Antibody swaps against an HTH arsR-type domain-containing protein

The target, a bacterial HTH arsR-type domain-containing protein: MNRVVTNIDDVATILKLLGDKTRLTMMALLDNKNCCVCELVEFFQMSQPAISQHLRKLKDAGLLNETKKAQWVFYSVNKEHEMYSLIQDILAHVPDQQEKLKELEEKGTRILCE

The starting antibody Fv: VH: QVQLQESGPGLVKPSETLSLTCTVSGGSISSSNNAWGWIRQPPGKGLEWIGSIYSNGNTLYNPSLKSRVTISVDTSKNQFSLKMNSMTAADTAVYYCARLGSTPTGGGPFWRPYGFAYWGQGTLVTVSS VL: QSALTQPPSVSGAPGQRVAISCTGSSADVRAFHAVHWYQQLPRTAPKLLIYGDENRPSGVPDRFSGSQSGTSASLVITGLQPEDEADYFCQSFDNSLNAKVFGTGTKVTVL

A model of the two together, with the target as the first chain:
Amino acid sequence: MNRVVTNIDDVATILKLLGDKTRLTMMALLDNKNCCVCELVEFFQMSQPAISQHLRKLKDAGLLNETKKAQWVFYSVNKEHEMYSLIQDILAHVPDQQEKLKELEEKGTRILCE
Amino acid sequence: QVQLQESGPGLVKPSETLSLTCTVSGGSISSSNNAWGWIRQPPGKGLEWIGSIYSNGNTLYNPSLKSRVTISVDTSKNQFSLKMNSMTAADTAVYYCARLGSTPTGGGPFWRPYGFAYWGQGTLVTVSS
Amino acid sequence: QSALTQPPSVSGAPGQRVAISCTGSSADVRAFHAVHWYQQLPRTAPKLLIYGDENRPSGVPDRFSGSQSGTSASLVITGLQPEDEADYFCQSFDNSLNAKVFGTGTKVTVL
Repeated sequence: MNRVVTNIDDVATILKLLGDKTRLTMMALLDNKNCCVCELVEFFQMSQPAISQHLRKLKDAGLLNETKKAQWVFYSVNKEHEMYSLIQDILAHVPDQQEKLKELEEKGTRILCE
Repeated sequence: QVQLQESGPGLVKPSETLSLTCTVSGGSISSSNNAWGWIRQPPGKGLEWIGSIYSNGNTLYNPSLKSRVTISVDTSKNQFSLKMNSMTAADTAVYYCARLGSTPTGGGPFWRPYGFAYWGQGTLVTVSS
Repeated sequence: QSALTQPPSVSGAPGQRVAISCTGSSADVRAFHAVHWYQQLPRTAPKLLIYGDENRPSGVPDRFSGSQSGTSASLVITGLQPEDEADYFCQSFDNSLNAKVFGTGTKVTVL
């Protein structure tokens, strides 16, 4: 197999980041969709400062892309990250978050950040 | 200054395996902020990304090609390589090796790759019986 | 197949401004990832011109600029010069294809 773990510190860094339930769920959600902070606040039912702190930790590790649209910032997973194959392996064990997101969109609770 | 040079056969028969090597000079292939890629261009057509490999050995492949592509690194020779099985006439193209550029992240231990900053000159591979 | 569409050609007289669009087939392509631009002179390898939507590598003249708006990215060349006659490609990452993708390419002709 060509999958080689060559740096324990890098793997440990990823595992520490994703060992938090909120950040793990956040990565699973953002792997397929872009979201602004307001949408994540609604999804997680957490305060905006708490959501922003989690996003900052993921962003500082290079795991997120930021895209500005007008006054809003949207986040998505950086699939070009050197550790993305490990992240995908981890996320394969996480329940699909898209049904919860779709349910929120159908109830009209998803905030339009445009 | 980093330089890249492709080497390998210019002619491959249908159904056979293409093997290309990219020799890197002016820099180390094993540096932690390096990533390397293969891109091809059929004559007169656009560019297609084949795959990339990071210094840690992790790979990312174009899913349309993944079943027949392997990219590997030989740090002792400062080289990385492309192996592509089951070649057909549609695989006739100029093949480029390239290095991704990198920028620091916001404070983490990782780097953020960006576009392909350095390219080899390219090598034409023709698939013909 | 490419998820990034560019006009097949644009032209301008020396000194004029040309713009090249790069449009994703869906909002997910453009909204997720930055766009990079490459110049390919005849019979040469591509050269990185713009990365991360708007950044110029060292040695690229400031008459080349990049920008983004919504699902579209743009490369602008001001003060068009004869040596700018080349093919130009955008490149991003397509989440639906899970692949780095290049745009369809634009030939710039200097009149």

Numbering is sequential along each chain. Antibody residues are marked heavy-chain or light-chain, and unmarked residues belong to the target.

The site includes a helix carrying D10, T13 and I14, a helix end at D60 and A61, strand residues around N65, and the K79 to M83 loop. Much of it is acidic. At the start, the heavy-chain CDR3 reaches across both helices, while the heavy-chain CDR2 and light-chain CDR3 meet the loop. All structures and outcomes here are computed predictions, not measurements. Each round is compared with the incumbent, the best design so far.

Round 1. After heavy-chain N56D and light-chain F32R, the modelled interface is plausibly far less stable. Heavy-chain N56 grazes V4, T6, E82 and M83, and light-chain F32 only brushes T67. The variant cannot be placed reliably, so its contacts are unknown. Each swap adds a charge, either could be responsible, and neither is kept.

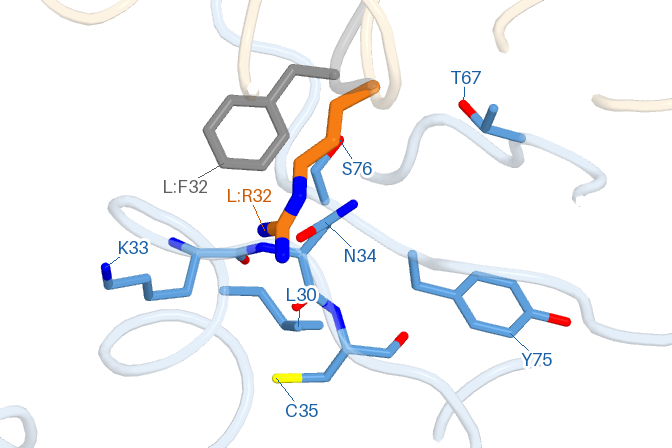
Light-chain F32R laid onto the earlier pose near K33, N34 and T67, with the old side chain gray, the new one orange and target residues blue. The close-ups each come from a single predicted structure, whose polar contacts are dashed; a bond that most other predictions lack is treated as absent in the text.

Round 2. The heavy-chain S32N variant is predicted to perform on par with the incumbent. The serine only just reaches E82, and the asparagine finds no lasting partner. Little appears to be lost or gained, and the starting design stays.

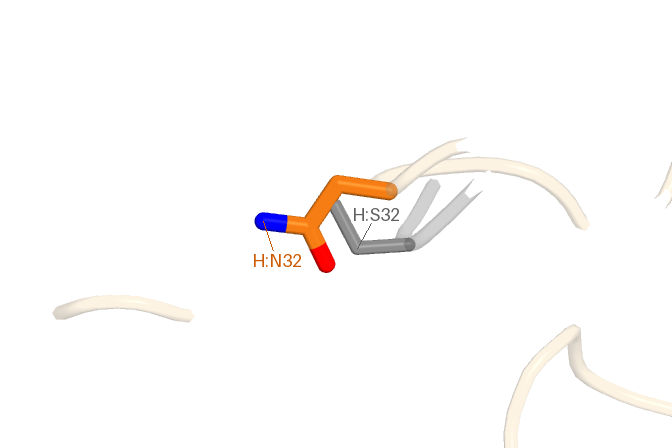
Heavy-chain S32N, with no target residue close enough to draw.

Round 3. With heavy-chain N56D alone, the binder is predicted to underperform the incumbent by a wide margin. No dependable pose emerges. Aspartate is about the size of asparagine, so charge is the likely problem, beside acidic E82 and nonpolar V4 and M83. The swap is dropped. It could account for round 1 by itself, though that does not clear light-chain F32R.

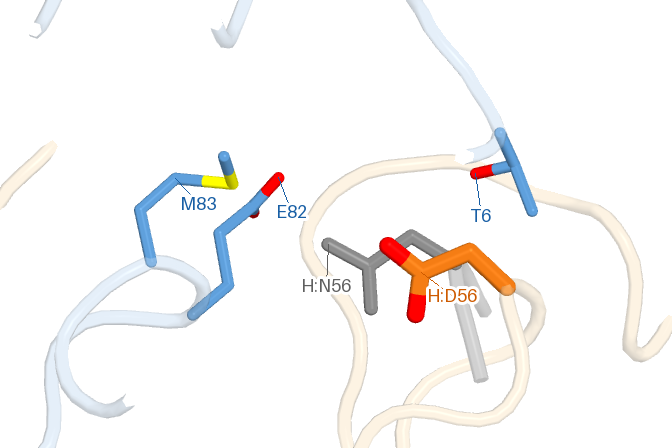
Heavy-chain N56D laid onto the earlier pose beside T6, E82 and M83.

Round 4. In the variant with heavy-chain F110I and light-chain F32Y, the predicted hold on the target is much weaker. Heavy-chain F110 nestles among D10, T13, I14, A61, H81, E82 and M83, linking both helices to the loop. A smaller, branched isoleucine probably fills that pocket poorly. However, the pose is uncertain and the light-chain swap near T67 may contribute. Both are discarded.

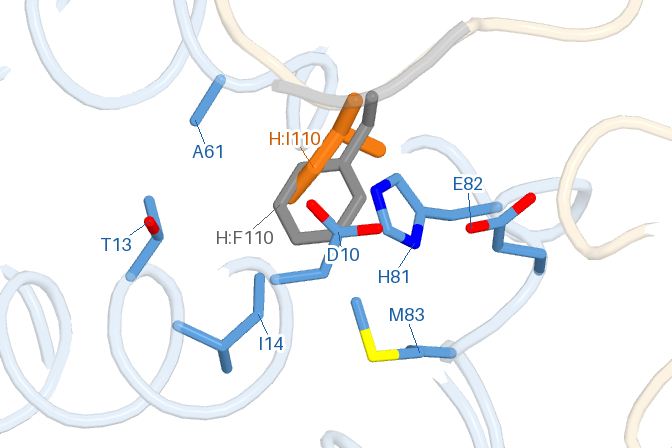
Heavy-chain F110I among D10, I14, A61, H81 and M83.

Round 5. Heavy-chain G106M and F110D make for a far worse binder in the prediction, and are not kept. The first adds bulk to a flexible glycine that skims D60. The second would put a carboxylate in the ring's place, near D10 and E82. Repulsion and lost packing are reasonable suspects, but there is no trustworthy pose to check.

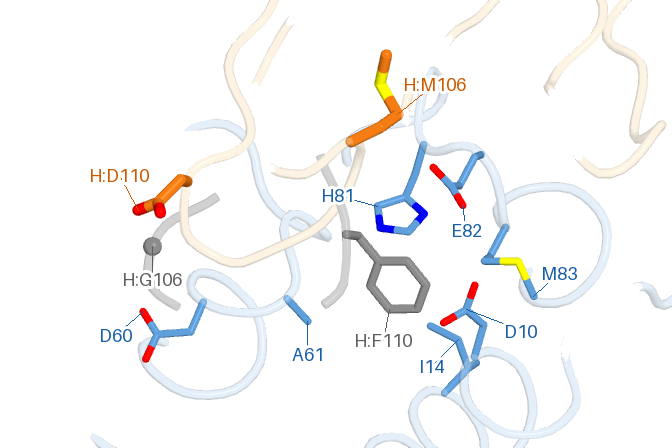
Heavy-chain G106M and F110D laid onto the earlier pose near D10, I14, D60 and E82.

Round 6. In silico, affinity with heavy-chain S32R and light-chain H33E improves over the incumbent. Where serine hardly met the target, the long, positive arginine forms a salt bridge with D10. The light-chain glutamate trades histidine's hydrogen bond to N65 for bonds to the hydroxyl-bearing T67 and S76, while resting against N65. Light-chain V29 also gains packing on F74, and light-chain Q68 and the light-chain F32 backbone bond to K69. The credit cannot be divided, and both swaps carry forward.

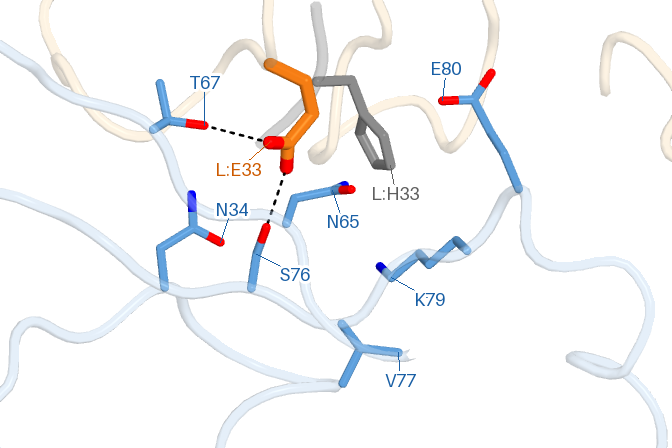
Light-chain H33E with N65, T67 and S76.

Round 7. The modelled interface after heavy-chain G108P and R112N is plausibly much less stable. The glycine shares a backbone hydrogen bond with D60, and the arginine bonds to N65 and the L64 backbone. Proline restricts the loop and lacks a backbone NH, while asparagine may be too short to replace arginine. The variant has no reliable pose to confirm either idea, and the incumbent stands.

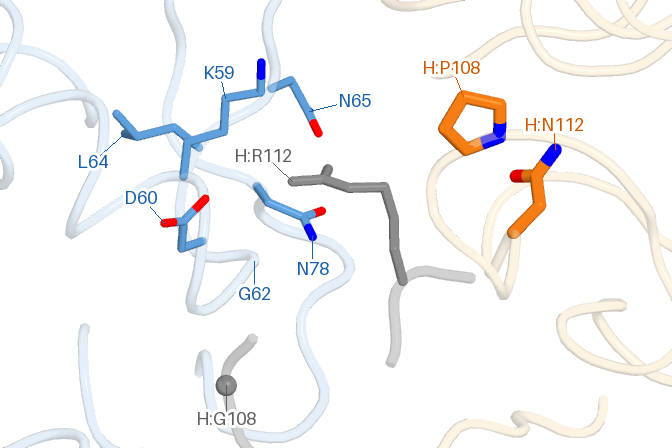
Heavy-chain G108P and R112N laid onto the earlier pose near D60, L64 and N65.

Round 8. The variant with heavy-chain P113H and light-chain F93Y is predicted to perform far worse than the incumbent. The proline lies against E80, and the phenylalanine against K79 and E80. Losing proline may loosen the heavy-chain CDR3, or the added hydroxyl may crowd the target loop. With the pose unresolved, the cause stays open, and both are dropped.

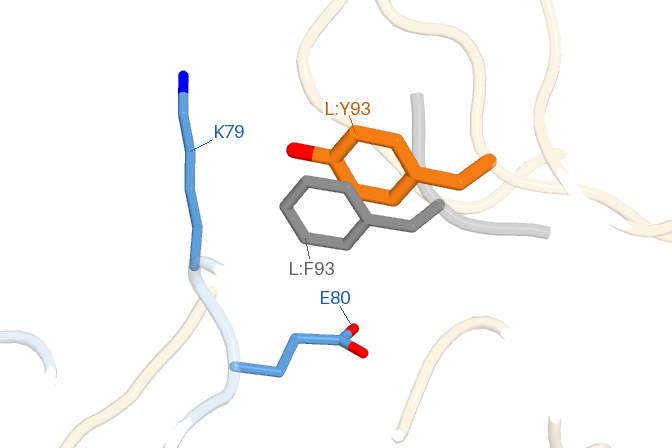
Light-chain F93Y beside K79 and E80.

Round 9. With heavy-chain N56S and light-chain K100R in place, the binder is predicted to outperform the incumbent. Serine keeps the bond to the E82 backbone that asparagine makes in the incumbent, and adds packing on E82. Arginine preserves lysine's salt bridge to E80. Heavy-chain Y54 moves its hydrogen bond from the backbone of E80 to the side chain, and heavy-chain S55 gains one to E82. Meanwhile, heavy-chain N58 loses its bond to the E82 backbone, and heavy-chain P109 comes off T13. A small neutral residue may let the loops fit more closely, though either swap could drive the gain. Both are kept.

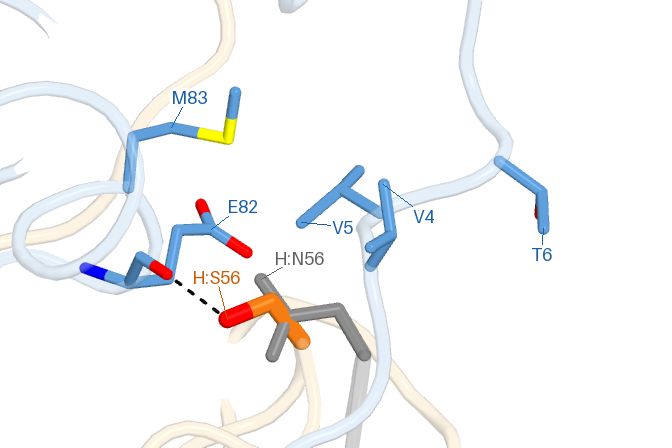
Heavy-chain N56S near V4, T6, E82 and M83.

Round 10. In the heavy-chain G107L variant, the computed hold on the target is essentially unchanged. Glycine and leucine make the same backbone hydrogen bond with D60, and the added side chain finds nothing new. The main chain seems to do the work here, and the incumbent keeps its glycine.

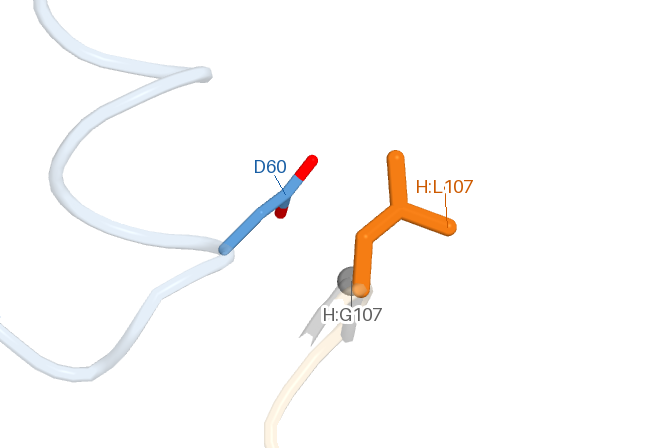
Heavy-chain G107L next to D60.

Round 11. Heavy-chain Y54V and F110G are expected to make for a worse binder. Valine sits against E80 and E82 but cannot supply tyrosine's hydrogen bond. Glycine gives up the pocket and merely brushes D60 and G62. The pose shifts, breaking the salt bridge from heavy-chain R32 to E82 and the contacts of heavy-chain T105 with D60 and A61. New contacts with N78, K79 and E80 apparently fail to compensate, and the pair is dropped.

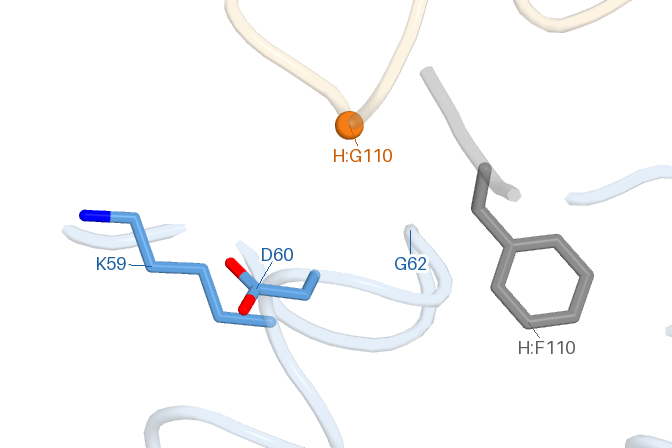
Heavy-chain F110G near K59, D60 and G62, with the old binder laid onto the new pose.

Round 12. In silico, affinity with heavy-chain F110L and light-chain F93Y declines relative to the incumbent. Leucine retains only a glancing contact with D10, whereas the light-chain tyrosine still covers K79 and E80. The pose moves, the heavy-chain CDR2 rearranges its hydrogen bonds, and heavy-chain R32 again loses E82. The vacated pocket looks the likelier cause, suggesting that hydrophobicity alone is not enough there. Neither swap is kept.

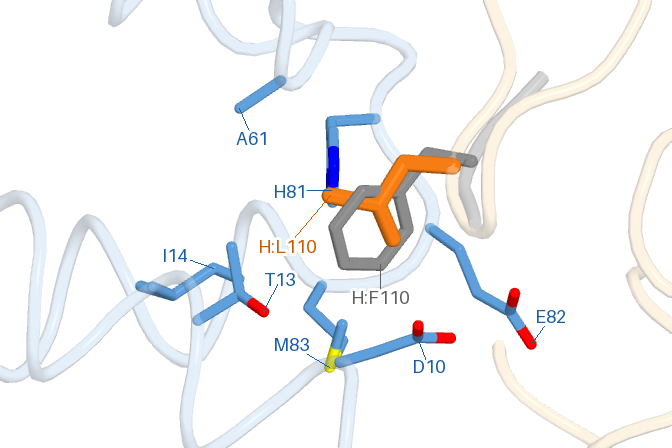
Heavy-chain F110L with D10, I14, H81, E82 and M83.

Round 13. After heavy-chain S56K and P113Y, the modelled interface is plausibly far less stable. Larger residues replace the serine against E82 and the proline against E80, and no credible pose results. Lysine might seem suited to an acidic neighbour, but this spot may need something small and uncharged. Losing the proline could equally be responsible. The incumbent remains.

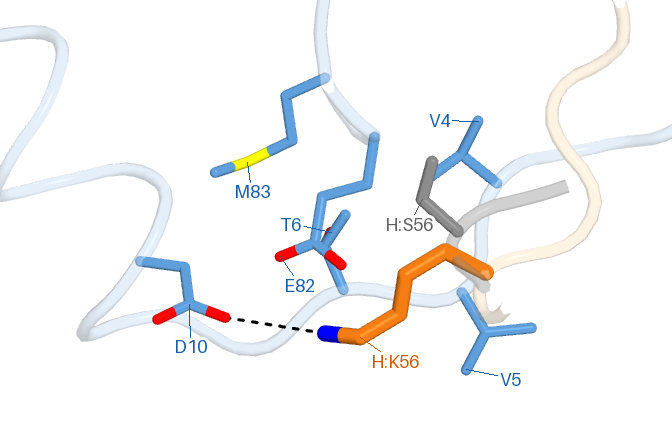
Heavy-chain S56K near V4, T6, D10, E82 and M83.

Round 14. The variant with heavy-chain Y54E and light-chain F93Y is predicted to perform much worse than the incumbent. Heavy-chain Y54 bonds to and leans on E80, so a glutamate there would probably be repelled. The variant cannot be positioned with confidence, and the light-chain swap beside K79 and E80 may share the blame. Both are set aside.

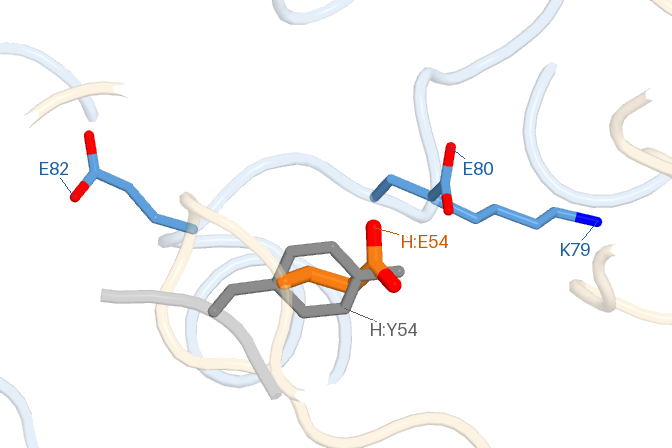
Heavy-chain Y54E laid onto the earlier pose beside K79, E80 and E82.

Round 15. With heavy-chain N58Y in place, the binder is predicted to outperform the incumbent. Asparagine only skirts K79, H81, E82, Y84 and S85. Tyrosine bonds to the K79 backbone and packs against E80 and Y84, probably because its ring spans a gap the shorter residue leaves open. Light-chain N95 loses a backbone hydrogen bond to K79, but the swap is a net gain and is kept.

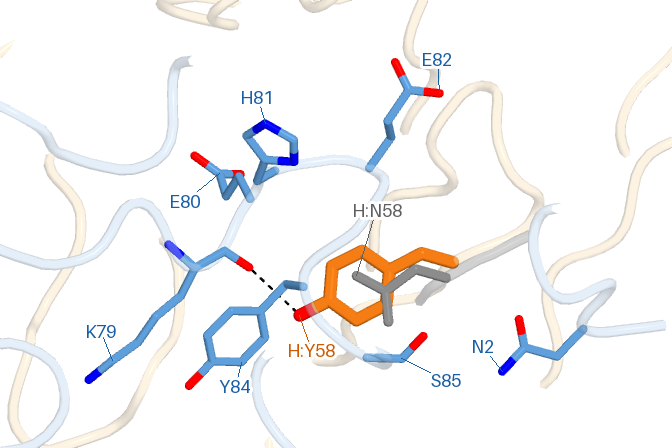
Heavy-chain N58Y with K79, E80 and Y84.

The best design overall carries heavy-chain S32R, N56S and N58Y with light-chain H33E and K100R. It is predicted to bind far better than the start, with a confidently modelled interface.

Its sequence: VH: QVQLQESGPGLVKPSETLSLTCTVSGGSISSRNNAWGWIRQPPGKGLEWIGSIYSSGYTLYNPSLKSRVTISVDTSKNQFSLKMNSMTAADTAVYYCARLGSTPTGGGPFWRPYGFAYWGQGTLVTVSS VL: QSALTQPPSVSGAPGQRVAISCTGSSADVRAFEAVHWYQQLPRTAPKLLIYGDENRPSGVPDRFSGSQSGTSASLVITGLQPEDEADYFCQSFDNSLNARVFGTGTKVTVL

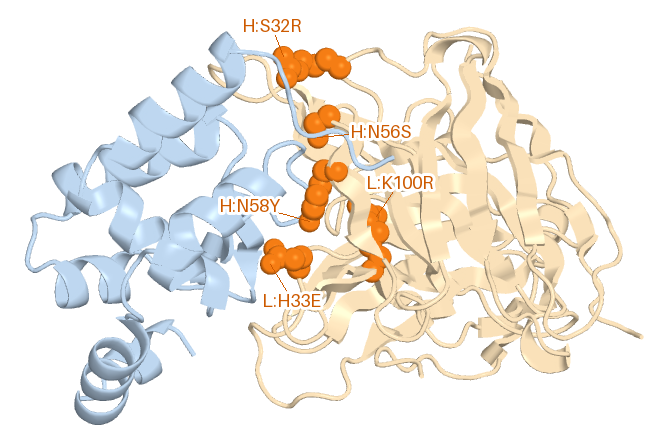
The final complex, with the target pale blue, the binder pale orange and side chains that differ from the start as orange spheres.

The predictions favor an aromatic anchor at heavy-chain 110, between the D10 to I14 helix and H81 to M83. Every variant lacking that phenylalanine fares worse, although each carries a second swap. Along the K79 to Y84 stretch, they favor tyrosines at heavy-chain 54 and 58, which both pack and hydrogen-bond, and a small neutral residue at heavy-chain 56.

Around that core, the favored design pairs heavy-chain R32 with D10 and E82, and light-chain R100 with E80. Light-chain E33 accepts hydrogen bonds from T67 and S76. Heavy-chain 105 to 108 holds D60 mostly through backbone bonds, and heavy-chain R112 reaches the K59 and L64 backbones.

The clearest thing to avoid is aspartate at heavy-chain 56. On the weaker evidence of paired swaps, the predictions also discourage acids at heavy-chain 54 and 110, lysine at heavy-chain 56, proline at heavy-chain 108, and replacing heavy-chain R112, heavy-chain P113 or light-chain F93.